# Shaping a minibinder for C-C motif chemokine 27a

The target is C-C motif chemokine 27a from Syngnathinae: MDLKVTAVTLCLCALAFHSTEGGFPKCCVKTRDSVPRFKLMMVRKWHMQESSGPCDINAFVLYVAGRRKPICAHPKVRIHLKQVRRQIMQMKRRKSAEMQ

The starting binder is: SPALAYIRLMRRETERDIREVRRMEKMSRRMRRKLLRELRRLLRMLRRYRREVERLEREGEGEEEIARIQYKAAIDFSIVFVYVEQKIEQYRNN

Here is the predicted structure of the unmutated complex.
């Protein structure tokens, strides 16, 4: 019995299996119309899910601090997030000026 | 309590950012020192907010005041969090 051939075969299978495990991210299948401002203030990153891709619906996908799973939001929430982040950066600028 | 849970979450995320800033090889020493100072200041503020909420909950009063403190904590956290996360991303992509 050739142990070397067996080991190489198992390694190749493991590599192929690992690649399959890194497949497509889960798609949002439904969305919520609003996200509380408190959660929008804690968004780490985001992206748009488009129905023209591998997924069935449009969604604004939010990765909120402290959560492993993203929030599936209606695309209009993107405008709300932009508003919140603009307000935060405005507060940051004001705070920096006061500390000078 | 919900207010304390949110403050604990903000503290954990702040500690995560401290570890990330310390680990970043490409960040200048001056920027690292500045970010760490801001993050440590935030931890002190969150500790103060936590104690205040704990006191109010022991007294069994002040539900409106607890909500106000939770909101103030969220604002202070967000100002630092957004800024620090933006800087981390800038140095990671550079």
């Amino acid at each position: 019995m050739d142990l070397k051939v067996t080991a190489v075969t198992l390694c190749l299978c493991a590599l192929a299996f690992h690649s399959t495990e890194g497949g497509f991210p889960k798609c949002c299948v439904k969305t919520r119309d609003s996200v509380p401002r408190f959660k929008l203030m804690m968004v780490r990153k985001w992206h748009m899910q488009e129905s023209s891709g591998p997924c069935d619906i449009n969604a604004f996908v939010l990765y909120v601090a402290g959560r492993r799973k993203p929030i599936c939001a209606h695309p209009k929430v993107r405008i709300h997030l932009k508003q919140v982040r603009r307000q935060i950066m405005q507060m940051k600028r004001r705070k920096s000026a006061e500390m000078q | 309590s919900p207010a304390l849970a949110y403050i604990r979450l903000m503290r954990r995320e702040t500690e995560r950012d401290i570890r990330e800033v310390r680990r970043m090889e490409k960040m200048s020493r001056r920027m690292r020192r500045k970010l760490l100072r801001e993050l440590r200041r935030l931890l002190r503020m969150l500790r103060r907010y936590r104690r205040e909420v704990e006191r109010l909950e022991r007294e069994g009063e002040g539900e409106e005041e607890i909500a106000r403190i939770q909101y103030k904590a969220a604002i202070d956290f967000s100002i630092v969090f957004v800024y620090v996360e933006q800087k981390i991303e800038q140095y990671r992509n550079n």

All structures and effects on binding described here come from a prediction model, not from laboratory measurement.

## Around target Arg44 and Met41

What happens with glutamate in place of the binder's Arg16 and isoleucine in place of its Arg48? Predicted affinity decreases. Arg16, on helix 1, sits near the like-charged target Arg44, while Arg48, on helix 2, has no lasting target partner. Reversing the charge looks sensible, but the mutant cannot be placed reliably, so contacts do not explain the loss.

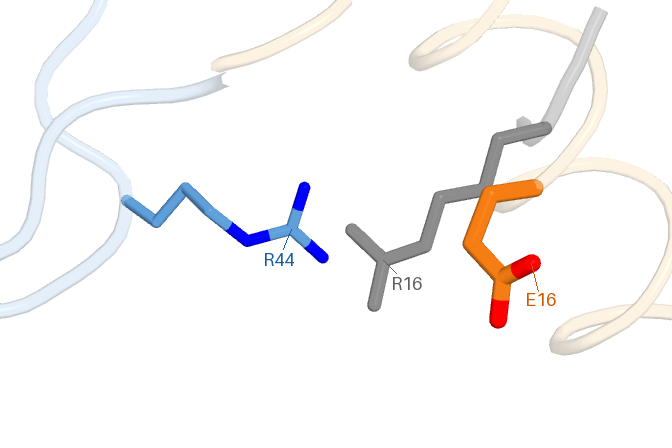
Glutamate in place of Arg16 near target Arg44, with the old side chain gray, the new one orange and the target blue. These views use one predicted model apiece and draw its polar contacts as dashes; the description keeps to bonds found in a majority of the models.

How does alanine in place of Ser78, on binder helix 3, fare? The modelled interface improves, and this mutant becomes the running best. Both side chains rest against target Met41 and Ile88, and binder Val82 gains contact with target Arg85. A methyl group probably suits these nonpolar neighbors better than a hydroxyl, which is costly to bury unpaired.

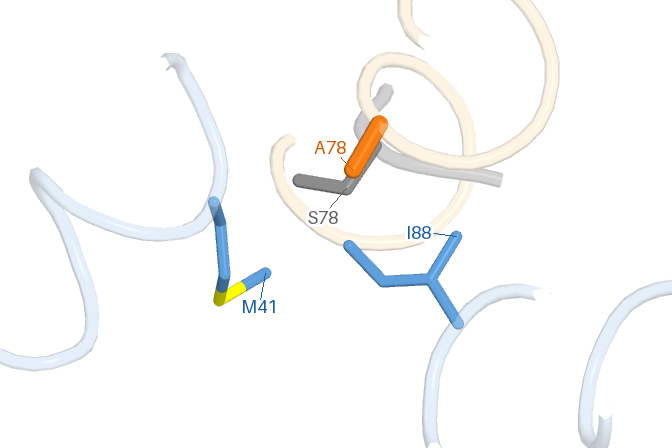
Alanine in place of Ser78, beside target Met41 and Ile88.

What about tyrosine in place of Glu13, glutamine in place of Phe77 and serine in place of Phe81? The calculation strongly disfavors them. Binder Glu13 forms a salt bridge with target Arg44, and both phenylalanines cover target Met42. No dependable arrangement emerges, plausibly because a charge pair and hydrophobic cover vanish together.

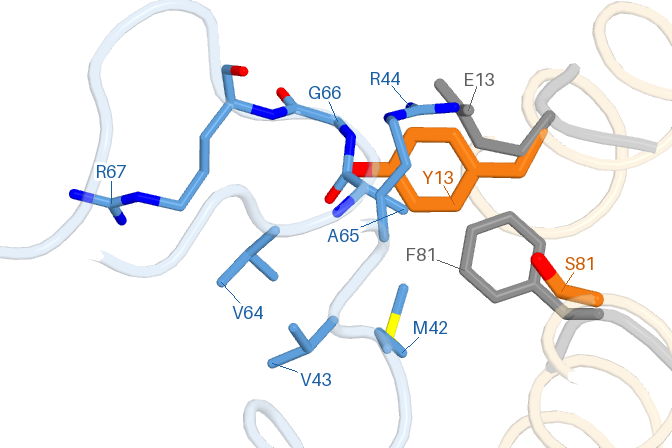
Tyrosine in place of Glu13 and serine in place of Phe81, overlaid on the earlier pose near target Met42, Arg44 and Ala65.

What follows from proline in place of Tyr6 and lysine in place of Glu85? Predicted affinity decreases sharply. Binder Tyr6 lies against target Phe38, and binder Glu85 pairs with target Arg44. The new contacts are uncertain, but proline may disturb helix 1, and lysine could turn attraction into repulsion.

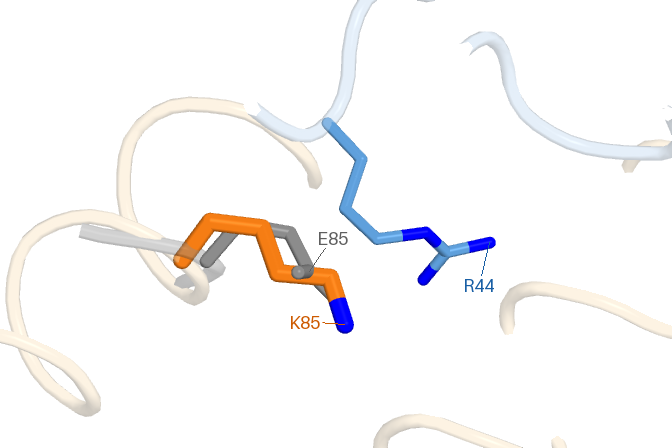
Lysine in place of Glu85, overlaid on the earlier pose beside target Arg44.

How does binder helix 3 respond to leucine in place of Tyr71, alanine in place of Phe81 and tyrosine in place of Val82? The modelled interface deteriorates greatly. In the running best, Tyr71 hydrogen-bonds to target Arg37, Phe81 covers target Met42, Arg44 and Ala65, and Val82 meets target Arg85, Ile88 and Met89. Without a trustworthy new structure, lost contacts and crowding both remain possible causes.

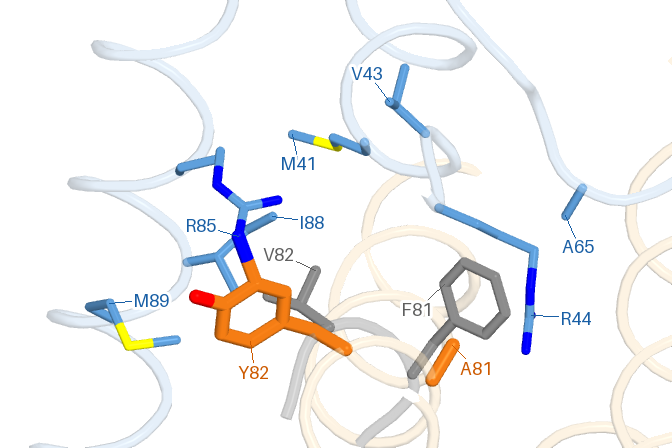
Tyrosine in place of Val82 and alanine in place of Phe81, with target Arg44, Arg85 and Ile88.

What comes of phenylalanine in place of Glu13 and leucine in place of Glu85? They are predicted to be very harmful. Both binder glutamates form salt bridges with target Arg44, and the mutant finds no convincing position. Nonpolar groups probably cannot stand in for acids around this positive charge.

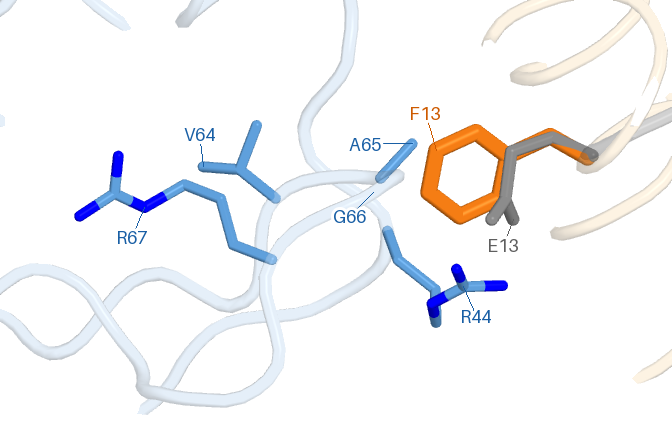
Phenylalanine in place of Glu13, overlaid on the earlier pose near target Arg44 and Ala65.

## Along the target helix bearing Ile88

What do valine in place of Leu9 and methionine in place of Ala78 do? They are predicted to diminish binding greatly. Binder Leu9 reaches target Met42, Ala65 and Gly66, while binder Ala78 faces target Met41 and Ile88. The new geometry is unresolved; valine may fall short, or methionine may need too much room.

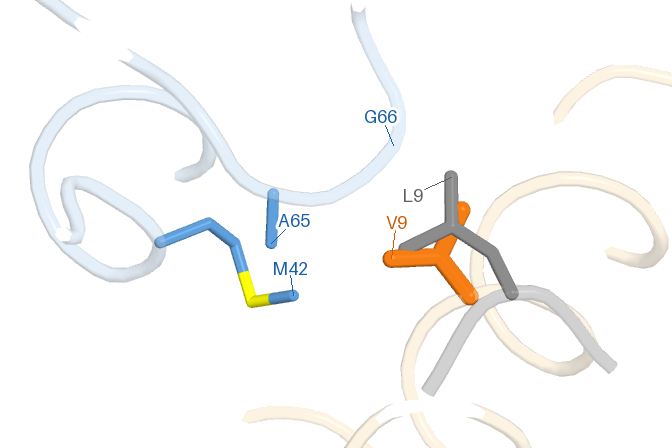
Valine in place of Leu9, with target Met42, Ala65 and Gly66.

How about leucine in place of both Gln70 and Val82? This mutant is heavily disfavored by the calculation. Binder Gln70 only grazes target Phe38, whereas binder Val82 sits against target Arg85, Ile88 and Met89. That makes leucine's shape at 82 the likelier problem, although no reliable complex confirms it.

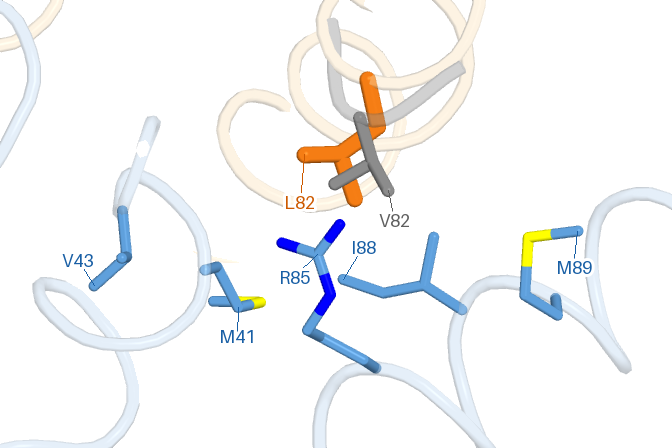
Leucine in place of Val82, with target Arg85, Ile88 and Met89.

What is the effect of glutamine in place of Asp76, on binder helix 3? The edit is predicted to be harmful. A salt bridge to target Lys95 becomes a hydrogen bond, and binder Leu9, Ala74 and Phe81 lose touch with target Gly66, Phe38 and Arg44, respectively. The negative charge seems to help seat the binder in a way that a neutral amide does not.

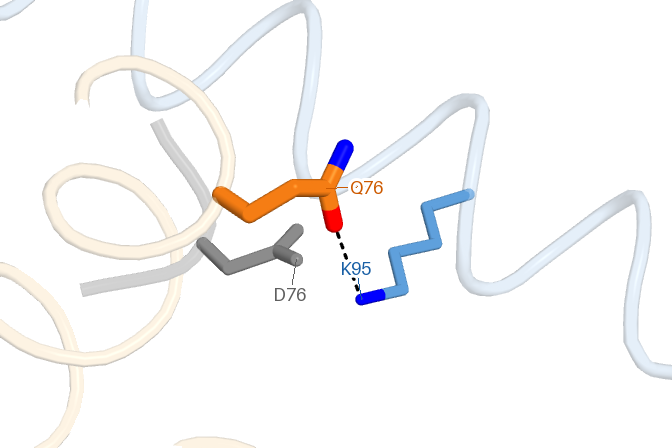
Glutamine in place of Asp76, beside target Lys95.

Where do lysine in place of Ile79 and tyrosine in place of Val82 lead? Predicted affinity decreases steeply. Binder Ile79 nestles against target Ile88, Met91 and Lys92, along the same helix that binder Val82 touches. The mutant's placement is doubtful, but lysine could repel target Lys92, and tyrosine may be too bulky.

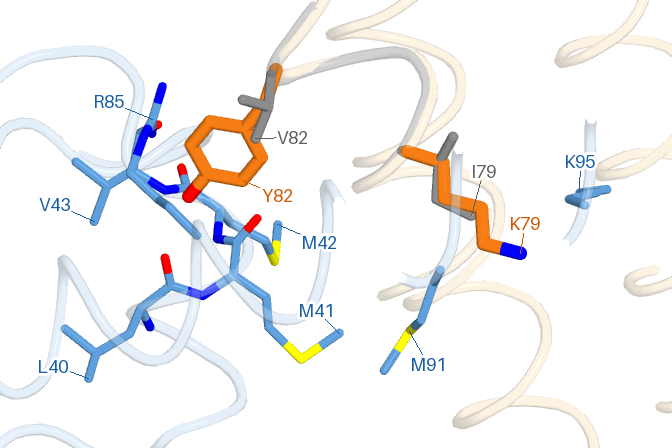
Tyrosine in place of Val82 and lysine in place of Ile79, overlaid on the earlier pose near target Arg85, Met91 and Lys95.

What if the binder carries tyrosine in place of Leu9, glutamine in place of Arg16 and phenylalanine in place of Val82? The modelled interface deteriorates severely. Glutamine removes a positive charge near target Arg44, but rings replace the aliphatic groups facing target Ala65 and Ile88. Crowding may outweigh any electrostatic relief, though the model settles on no clear fit.

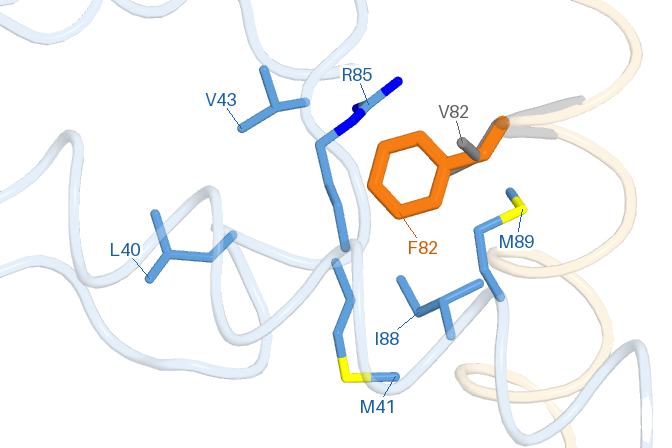
Phenylalanine in place of Val82, overlaid on the earlier pose near target Met41, Arg85 and Ile88.

And leucine in place of Glu13 with threonine in place of Val82? The pair is predicted to diminish binding substantially. Leucine cannot keep the salt bridge to target Arg44, and threonine, though shaped like valine, would bring a hydroxyl toward target Ile88 and Met89. Either could matter, and the new contacts cannot be assigned.

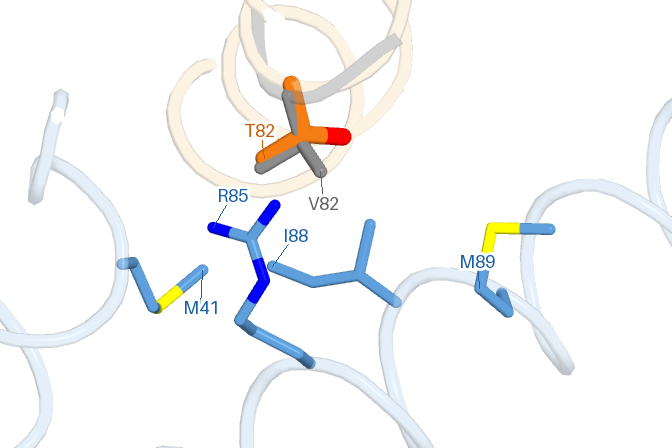
Threonine in place of Val82, with target Arg85, Ile88 and Met89.

## Between target Met42 and Arg85

How do leucine in place of Ala78 and tyrosine in place of Phe81 compare with the running best? The calculation disfavors them by a wide margin. Binder Ala78 already touches target Met41 and Ile88, and binder Phe81 lies over target Met42, Arg44 and Ala65. No credible complex results. As with methionine earlier, position 78 may lack room, though the added hydroxyl at 81 could also contribute.

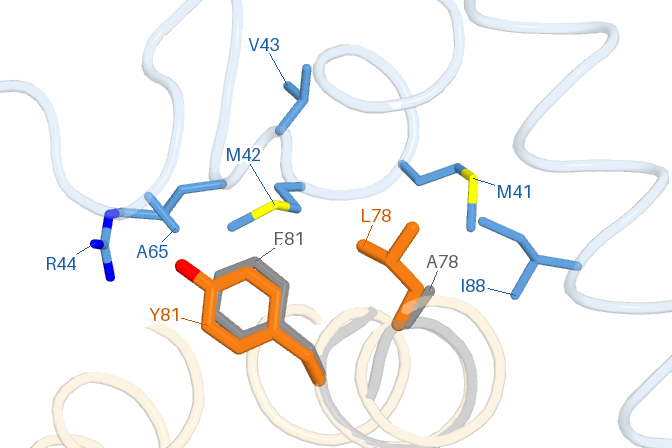
Tyrosine in place of Phe81 and leucine in place of Ala78, overlaid on the earlier pose near target Met41, Met42 and Ile88.

What results from glutamine in place of Val82 and aspartate in place of Glu85? Predicted affinity increases, and both edits join the running best. Glutamine keeps valine's contacts with target Arg85 and Ile88 but not Met89, while aspartate retains the salt bridge to target Arg44 and also presses against it.

Elsewhere, binder Asp17 pairs with target Arg44, binder Met10 meets target Phe38, and binder Glu13 hydrogen-bonds to the backbone of target Gly66, which binder Leu9 leaves. The shorter acid may let the partners settle differently, but neither edit is tested alone.

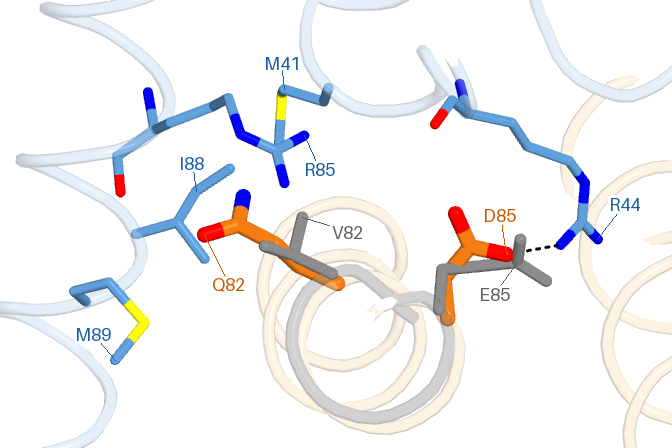
Glutamine in place of Val82 and aspartate in place of Glu85, with target Arg44, Arg85 and Ile88.

What changes with tryptophan in place of Phe81 and arginine in place of Gln82? This combination is predicted to be highly harmful. The old binder residues span target Met42, Arg44, Arg85 and Ile88; where their replacements sit is unclear. Tryptophan may overfill the space, and arginine could repel target Arg85.

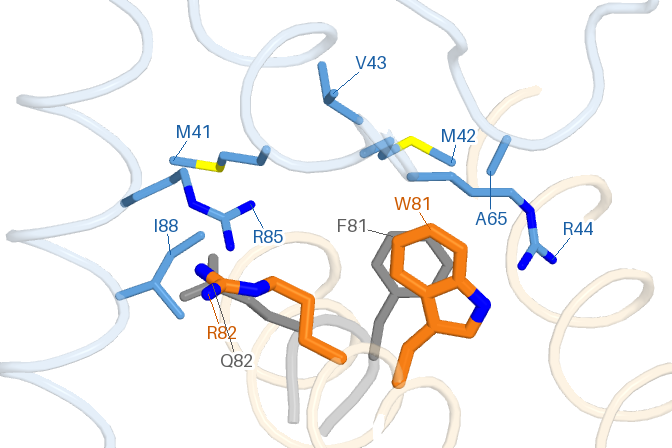
Tryptophan in place of Phe81 and arginine in place of Gln82, with target Met42, Arg44 and Arg85.

## The target's Phe38 patch and the Arg85 edge

How does the binder fare with tyrosine in place of Met10 and aspartate in place of Gln86? The edits are predicted to boost binding, and both carry forward. Position 10, on helix 1, trades target Phe38 for Met42. Position 86, previously without a regular partner, forms a salt bridge with target Arg85, whose backbone gains a hydrogen bond to binder Gln82. Binder Ala74 and Ile79 lose contact with target Phe38 and Lys95, respectively. The new charge pair may compensate, but its share cannot be separated from the tyrosine's.

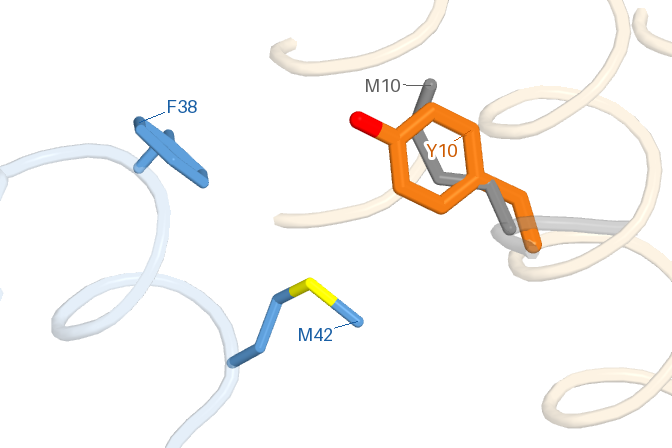
Tyrosine in place of Met10, with target Phe38 and Met42.

What about phenylalanine in place of Ala74, alanine in place of Phe81 and valine in place of Gln82? The calculation favors this mutant, making it the running best. Binder Ala74 only brushes target Met41, whereas phenylalanine covers target Phe38, Met41 and Met42. Alanine at 81 keeps target Arg44 but gives up Met42, Val43 and Ala65. Valine loses the backbone hydrogen bond and regains target Met89.

Binder Glu38 also pairs with target Lys92, and binder Ile79 reaches target Ile88. On binder helix 1, Leu9 trades target Met42 for Gly66, Tyr6 leaves target Phe38, and Glu13 loses its hydrogen bond to target Gly66. Alanine at 81 also appears in an earlier, strongly disfavored mutant, so its effect may depend on its neighbors; here the ring at 74 plausibly makes up for the one removed.

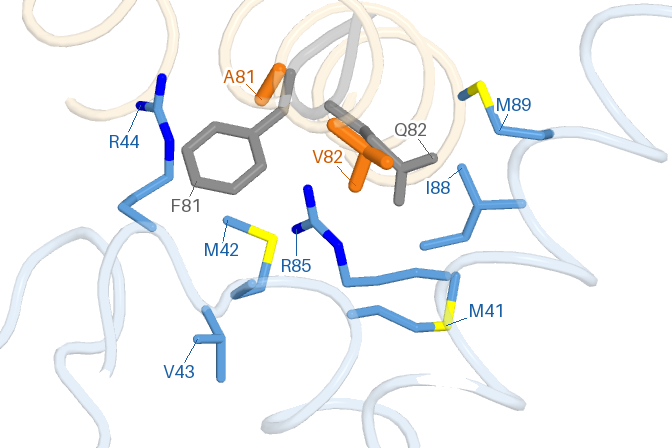
Valine in place of Gln82 and alanine in place of Phe81, with target Arg44, Arg85, Ile88 and Met89.

## The whole interface

That mutant is the best overall, with predicted binding far better than the start. It carries Tyr10, Phe74, Ala78, Ala81, Asp85 and Asp86, and returns to the original Val82.

Its sequence is: SPALAYIRLYRRETERDIREVRRMEKMSRRMRRKLLRELRRLLRMLRRYRREVERLEREGEGEEEIARIQYKAFIDFAIVAVYVDDKIEQYRNN

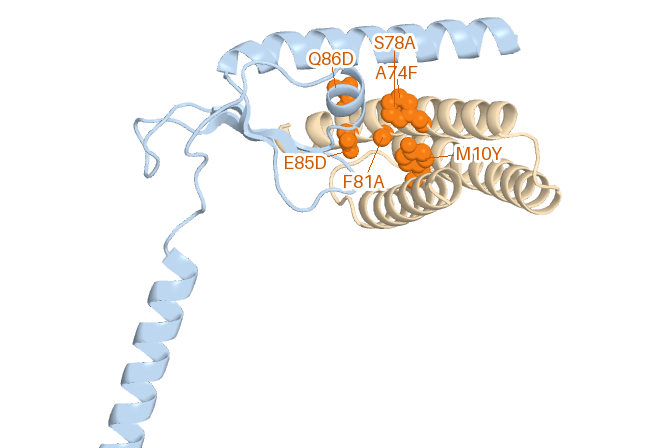
The final complex, with the target pale blue, the binder pale orange and side chains that differ from the start as orange spheres.

The predictions favor a nonpolar face on binder helix 3: rings at 74 and 77 over the target's Phe38, Met41 and Met42 patch, a small alanine at 78, and Ile79, Val82 and Tyr83 along the target helix bearing Ile88. On binder helix 1, Leu9 covers the target's Ala65 loop and Tyr10 meets target Met42. Acids are favored around this face, with binder positions 13, 17 and 85 at target Arg44, 76 at target Lys95, 38 at target Lys92 and possibly 86 at target Arg85.

The calculation disfavors swapping the binder's charge at 76 for an amide. With less certainty, because the edits come in groups, it also argues against removing the acids at 13 and 85, putting proline at 6, enlarging 78 or 81, placing leucine, threonine or a ring at 82, and adding positive charge opposite the target's arginines and lysines.